# A minibinder against Entamoeba small nuclear ribonucleoprotein E

The target was small nuclear ribonucleoprotein E from Entamoeba: MNRTKMTKAMILPVKFIVNLAKHKQRVSIWLFENTALRIEGTLSGFDQYINLVLTDTEEVYLKTNTRRKIGTILLKGENISVISKIEVR

The starting binder had 66 residues: FDFSGFSIEDLKELASIYKKSMKEIADNEEEYRPFNASREEFRQFKENNAAFYRDTLRALREKQAQ

Predicted structure:
């Protein structure tokens, strides 16, 4: 009944994710099923399954180096490959 | 869930984040784009987020009571 337990993503430290959300960090999200597209946004919420609410979210198309603003989204943790901090100065 | 590594200050900030997230979602529900989540999954996330918020507040109260 349940989906495959791919525990690799579940090993991500919750404190890392909390710290990103606490400081309203911009993050870059890599997707399992669409490696041509990255999602960038401000991490505004999450749950224990690493489902994310992102605000001021942009689609970043790597092939064309273009960006499209898409507002506020819910991104399912099952599709997230990598969460990385975008350092802002 | 397991909050054992979180300080009182971390828990306070986490609770604020979840409260703000729930408001953000509510304010933008019509514009919300379920990128790869269904409308039902979005509704479920809202319920889970509220539950996680309560769990965070409970953990905070427990640390403050010690």
């Amino acid at each position: 009944m349940n989906r495959t337990k791919m525990t690799k993503a579940m090993i991500l430290p919750v404190k890392f994710i909390v710290n990103l959300a606490k400081h309203k960090q911009r993050v870059s999200i890599w997707l399992f099923e669409n490696t041509a597209l990255r999602i960038e946004g401000t991490l505004s919420g999450f749950d224990q399954y690493i489902n994310l609410v992102l605000t001021d979210t942009e689609e970043v198309y790597l092939k064309t180096n273009t960006r499209r603003k898409i507002g506020t989204i819910l991104l399912k943790g099952e599709n997230i490959s990598v969460i990385s901090k975008i350092e802002v100065r | 869930f397991d909050f054992s590594g979180f300080s009182i200050e971390d828990l306070k900030e986490l609770a604020s984040i979840y409260k703000k997230s729930m408001k953000e979602i509510a304010d933008n529900e019509e514009e919300y784009r379920p990128f790869n989540a269904s409308r039902e999954e979005f509704r479920q996330f809202k319920e889970n987020n509220a539950a996680f918020y309560r769990d965070t507040l409970r953990a905070l109260r427990e640390k403050q009571a010690q």

The site spanned a target helix carrying K15, V18, A21 and K22, and target strands carrying F46, D47, V53, I73 and L74. The binder met it with two helices, their connecting loop and an N-terminal loop. All structures and binding effects described here were computed, and none was measured.

Each trial edited the running best, initially the starting design. Target residues are labelled as such, and all others belong to the binder.

## The loops and their neighboring helices

In trial 1, the F6I and A37W variant was predicted to bind less tightly than the running best. F6 had rested against target K15 and V18, and A37 against target L74 and K76. The variant could not be placed reliably, so its contacts were unknown. Tryptophan may have crowded the space around alanine, or isoleucine may have covered the target helix less well.

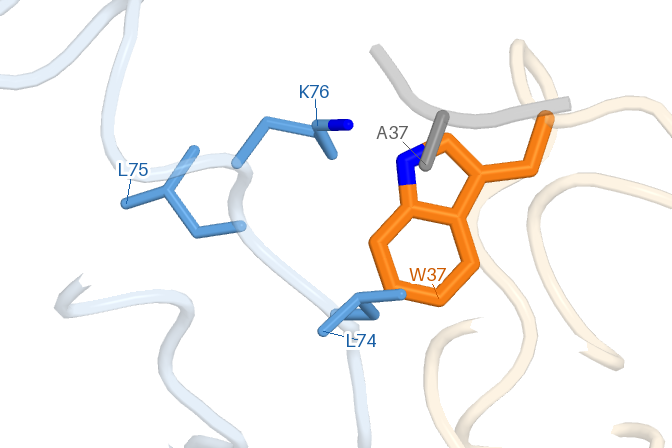
A37W laid onto the earlier pose near target L74 and K76, with the old side chain gray, the new one orange and target residues blue. In every panel, a dashed line is a polar contact in that particular model; the text follows the consensus of the predictions, so the two can differ.

In trial 2, F35T with E41W weakened predicted binding. F35 had nestled among target L31, I39, I73 and L75, while E41 had formed a salt bridge with target K76. No dependable pose emerged. The edits removed both a ring from a hydrophobic patch and a charge pair, and either loss could have mattered.

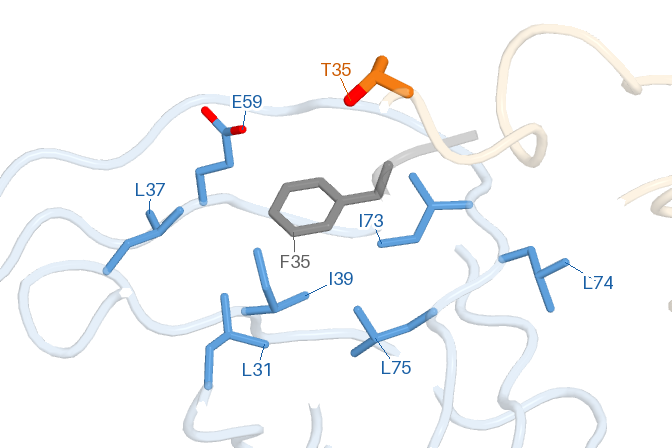
F35T laid onto the earlier pose near target L31, I39, I73 and L75.

With F6L, L14I and I17N in trial 3, computed affinity sank below that of the running best. F6 had touched target K15 and V18, L14 target F46, and I17 target A21 and K22. The new arrangement was uncertain. Burying asparagine's polar amide may have been costly, though the other edits also reshaped this nonpolar face.

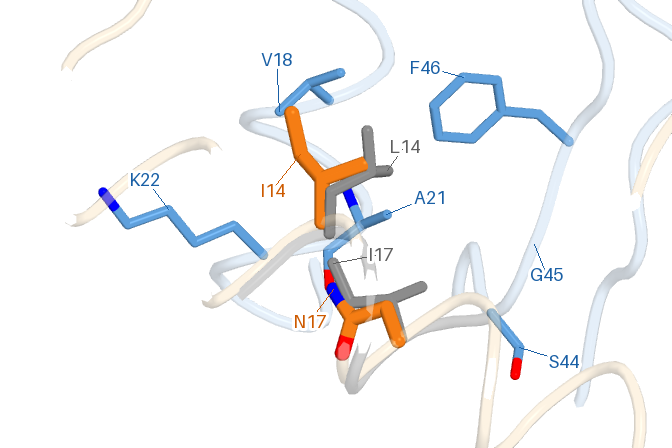
I17N and L14I with target V18, A21, K22 and F46.

Grafting E13D onto the running best in trial 4 left its modelled grip about the same. Aspartate, like glutamate, lay against target K22 and formed a salt bridge with it. The flexible lysine presumably accommodated the shorter acid. The edit was not kept.

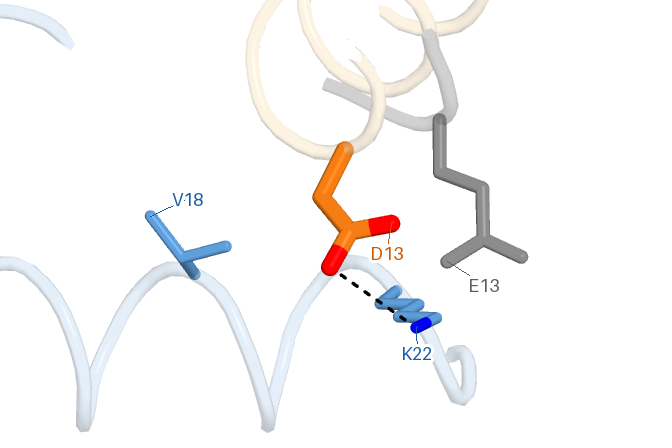
E13D with target V18 and K22.

As for F35L with A37E in trial 5, the prediction was looser binding. No reliable pose showed what replaced the hydrophobic contacts of F35 or those of A37 with target L74 and K76. Although glutamate could in principle pair with that lysine, it may have fitted poorly beside the leucine. The change at 35 could also have been responsible.

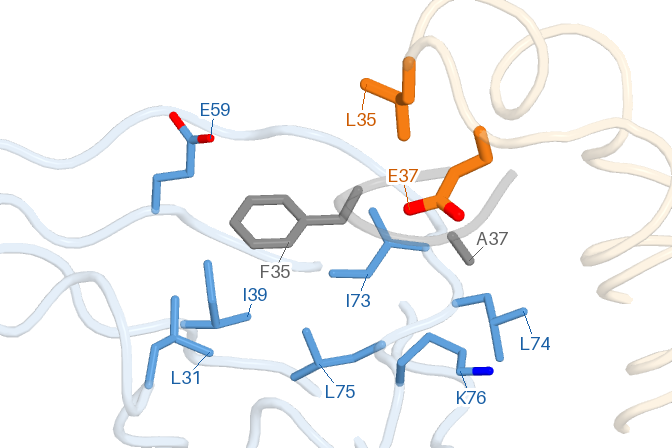
F35L and A37E laid onto the earlier pose near target I39, I73, L74 and K76.

In trial 6, the I17M, F35E and A37Y variant was expected to bind less tightly than the running best. Its placement was unresolved. In the old pose, glutamate would have faced a hydrophobic patch, tyrosine would have added bulk beside target L74, and methionine would have needed room near target A21. Any of these might have hurt.

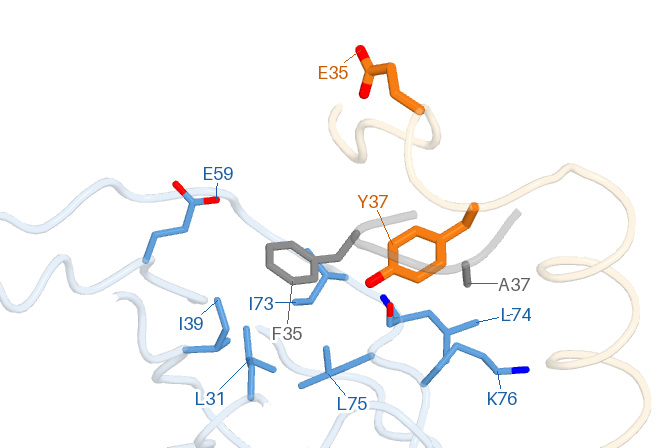
F35E and A37Y laid onto the earlier pose near target L31, I39, L74 and K76.

In trial 7, F6M, E13I and N36F together weakened computed binding. The edits removed the ring beside target K15, the charge paired with target K22, and the amide that hydrogen-bonded to the backbone of target K76. Losing polar partners was a plausible cause, but there was no trustworthy pose to check. The starting design remained the running best.

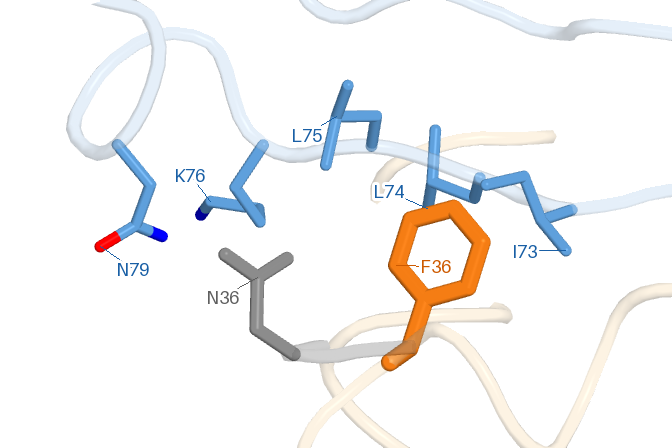
N36F laid onto the earlier pose near target L74, K76 and N79.

## The connecting loop and the target strands

With F35K and N49Q in trial 8, predicted affinity rose far above that of the running best, and both edits were carried forward. The binder shifted. Residue 35 left its hydrophobic patch and formed a backbone-to-backbone hydrogen bond with target T72. Q49 hydrogen-bonded to the backbone of target F46, a residue the shorter N49 had only grazed.

E31 also gained a backbone hydrogen bond to target T72, Y32 met target T55, and P34 met target I73. Meanwhile L14, I25 and A37 lost contact with target F46, V53 and K76, respectively. The gain may have come from this rearrangement as a whole, and neither edit could be credited alone.

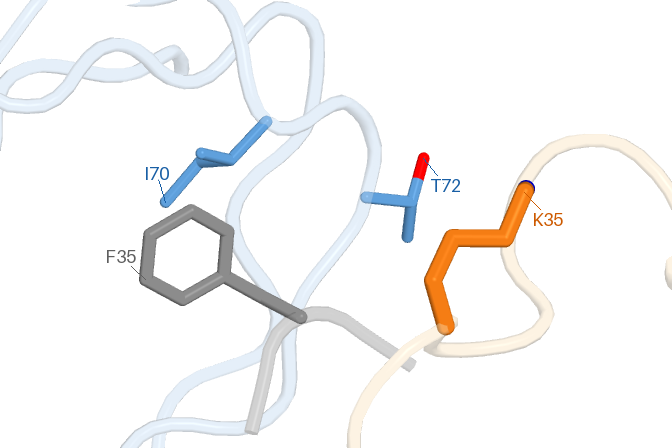
F35K near target I70 and T72, with the old binder laid onto the new pose.

Introducing K35T in trial 9 left the predicted grip essentially unchanged. Threonine kept the backbone pairing with target T72 and added a hydrogen bond to that residue's backbone. In this pose, the main chain at 35 seemed to matter more than the side chain. K35 stayed.

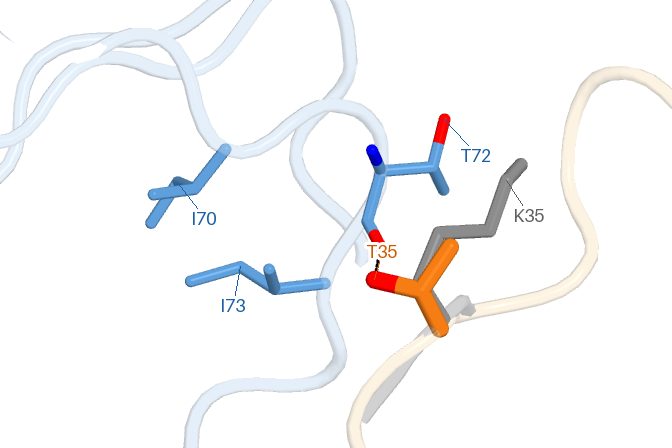
K35T with target I70, T72 and I73.

## The helices facing target V18 and F46

For I17V in trial 10, the prediction was tighter binding, and the edit was kept. Isoleucine had touched target V18 and K22. Valine retained both and added target A21, while F6 gained contact with target I11. Being one carbon smaller perhaps let valine settle closer while keeping the surface nonpolar.

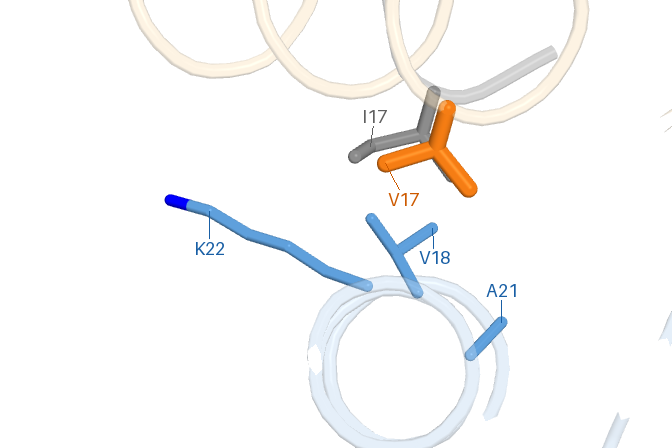
I17V with target V18, A21 and K22.

In trial 11, the V17R and N36T variant was predicted to bind far less tightly than the running best. It had no convincing pose. Arginine probably suited valine's snug site poorly, bringing length and positive charge next to target K22. Threonine may also have disrupted the contact N36 made with target I73 and its hydrogen bond to the backbone of target L74.

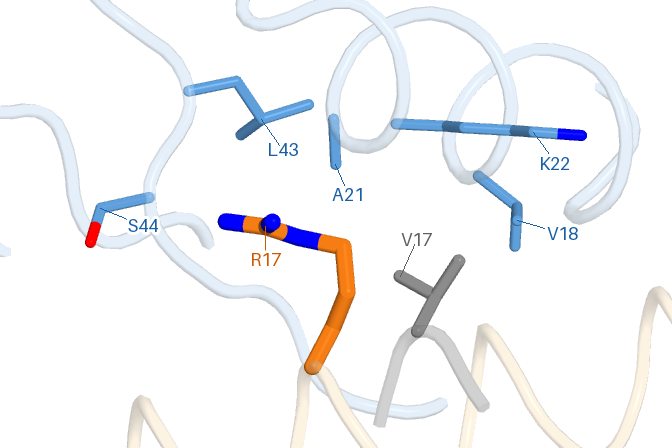
V17R with target V18, A21, K22 and S44.

In trial 12, F45N greatly weakened modelled binding. The phenyl ring had lain against target G45, F46, D47, N51, V53 and L74, of which asparagine reached only the last. Q49 also traded its hydrogen bond for simple packing, and F6 and N48 lost contact with target I11 and Y49, respectively. This lone edit suggested that the ring anchored the surrounding interface.

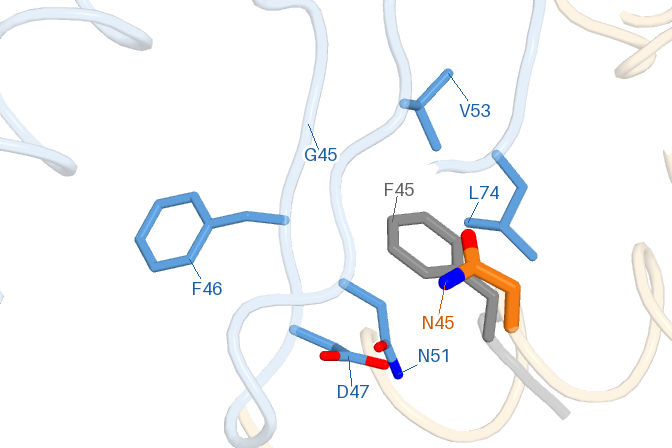
F45N with target F46, D47, N51, V53 and L74.

With S16E, Y18L and R61K in trial 13, computed affinity climbed far above that of the running best, and all three were carried forward. Positions 16 and 61 had no lasting target contact before or after. Y18 had touched target F46 and D47 and hydrogen-bonded to their backbones, whereas L18 simply rested on target F46.

Nearby, L14 gained contact with target V18 and F46, and V17 with target F46. Closer hydrophobic packing may have outweighed the lost hydrogen bonds, although indirect effects from the other two edits could not be excluded.

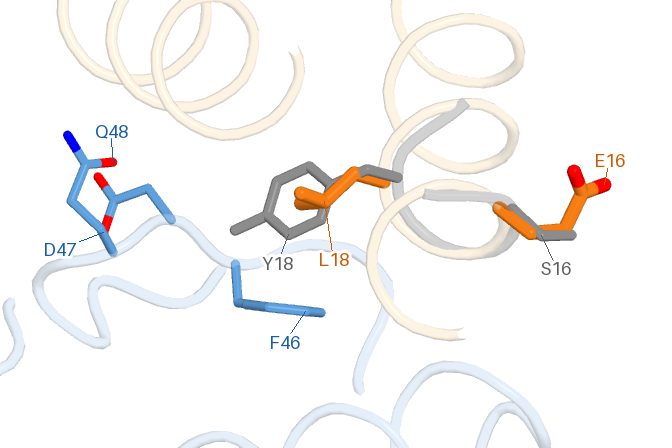
Y18L and S16E with target F46, D47 and Q48.

Adding L14Q, E31R and E41Q in trial 14 left the expected grip about the same. Q14 still touched target V18 but lost target F46. R31 kept the backbone hydrogen bond to target T72 and gained a salt bridge with target D56, while residue 41 still only brushed target L74. Gain and loss may have cancelled, and the edits were dropped.

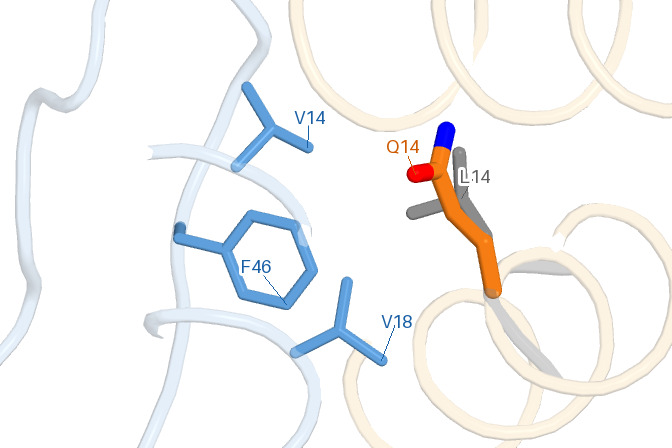
L14Q with target V14, V18 and F46.

As for S21Q with F45Y in trial 15, predicted binding was much like that of the running best. The hydrogen bond from residue 21 moved from the backbone of target S44 to that of target F46. Y45 preserved most of the ring's contacts and also bonded to that backbone, but L14 lost target V18. Another aromatic ring thus seemed tolerable at 45. Neither edit was kept.

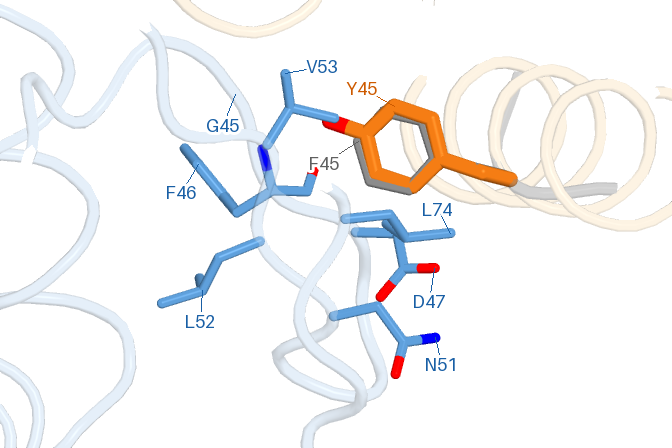
F45Y with target F46, D47, N51, V53 and L74.

## The surfaces around target K22 and Q48

In trial 16, the E13W, R33Q and F52T variant was predicted to bind far less tightly than the running best. W13 lay against target V18, N19 and K22 but lost the salt bridge to that lysine. T52 hydrogen-bonded to the backbone of target Q48 but gave up the ring's contacts with target F46 and D47. Residue 33 only skimmed target T72 in either form. The losses probably outweighed the gains, which included new F1 contacts with target F46 and I50.

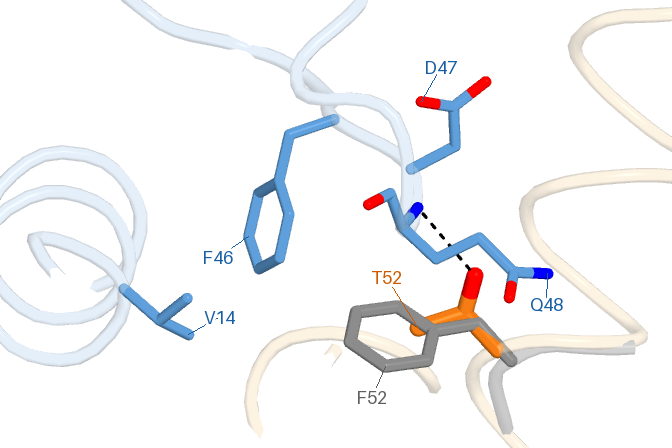
F52T with target F46, D47 and Q48.

In trial 17, V17W, N48H and F52H sharply weakened computed binding. W17 lost target V18 and K22 and reached target S44 and G45 instead. H48 lacked the hydrogen bond N48 had made to target D47, and H52 lost target F46. E13, L18 and E24 also lost interactions with target V18, F46 and K24, respectively. Tryptophan may have pushed the first helix aside, though its effect was not isolated.

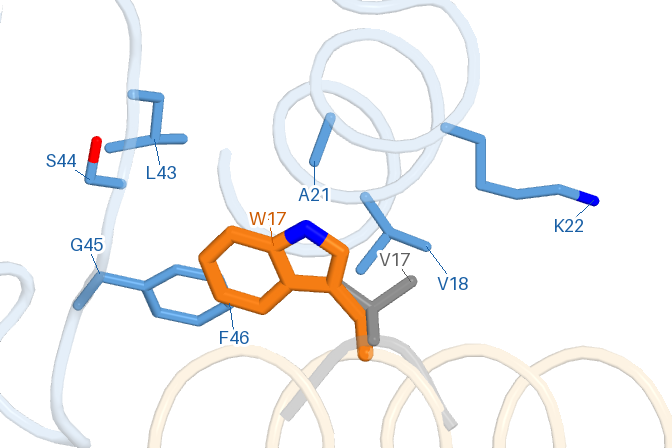
V17W with target V18, A21, K22, S44 and F46.

## What this target wants from a binder

The best design overall came from trial 13 and was predicted to bind far better than the start. It carried S16E, I17V, Y18L, F35K, N49Q and R61K: FDFSGFSIEDLKELAEVLKKSMKEIADNEEEYRPKNASREEFRQFKENQAAFYRDTLRALKEKQAQ

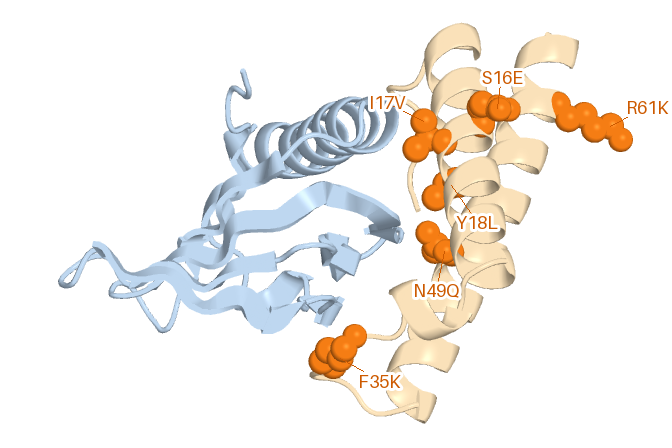
The final complex, with the target pale blue, the binder pale orange and side chains that differ from the start as orange spheres.

The predictions favored a hydrophobic face over target V18 and F46, built from L14, V17 and L18, with an aromatic ring at 45 reaching target V53 and L74. Single edits gave the clearest evidence, preferring valine to isoleucine at 17 and phenylalanine to asparagine at 45. Support for L18 and F52 came only from combined edits, and glutamine was tolerated at 14 in one combination.

Around that core, the favored design placed an acid at 13 beside target K22, and amides at 48 and 49 to hydrogen-bond with target D47 and the backbone of target F46. Its loop paired with target T72 through the main chain, where lysine or threonine served at 35, while N36 bonded to the backbone of target L74.

The predictions argued against a small polar residue at 45. More tentatively, because these edits came in groups, they disfavored bulky or polar residues at 17, larger ones at 37 in the starting pose, and removing the acid at 13 or the amide at 36. Extra hydrogen bonds did not reliably improve predicted binding, and preserving close nonpolar packing between the binder's helices and the target appeared to matter more.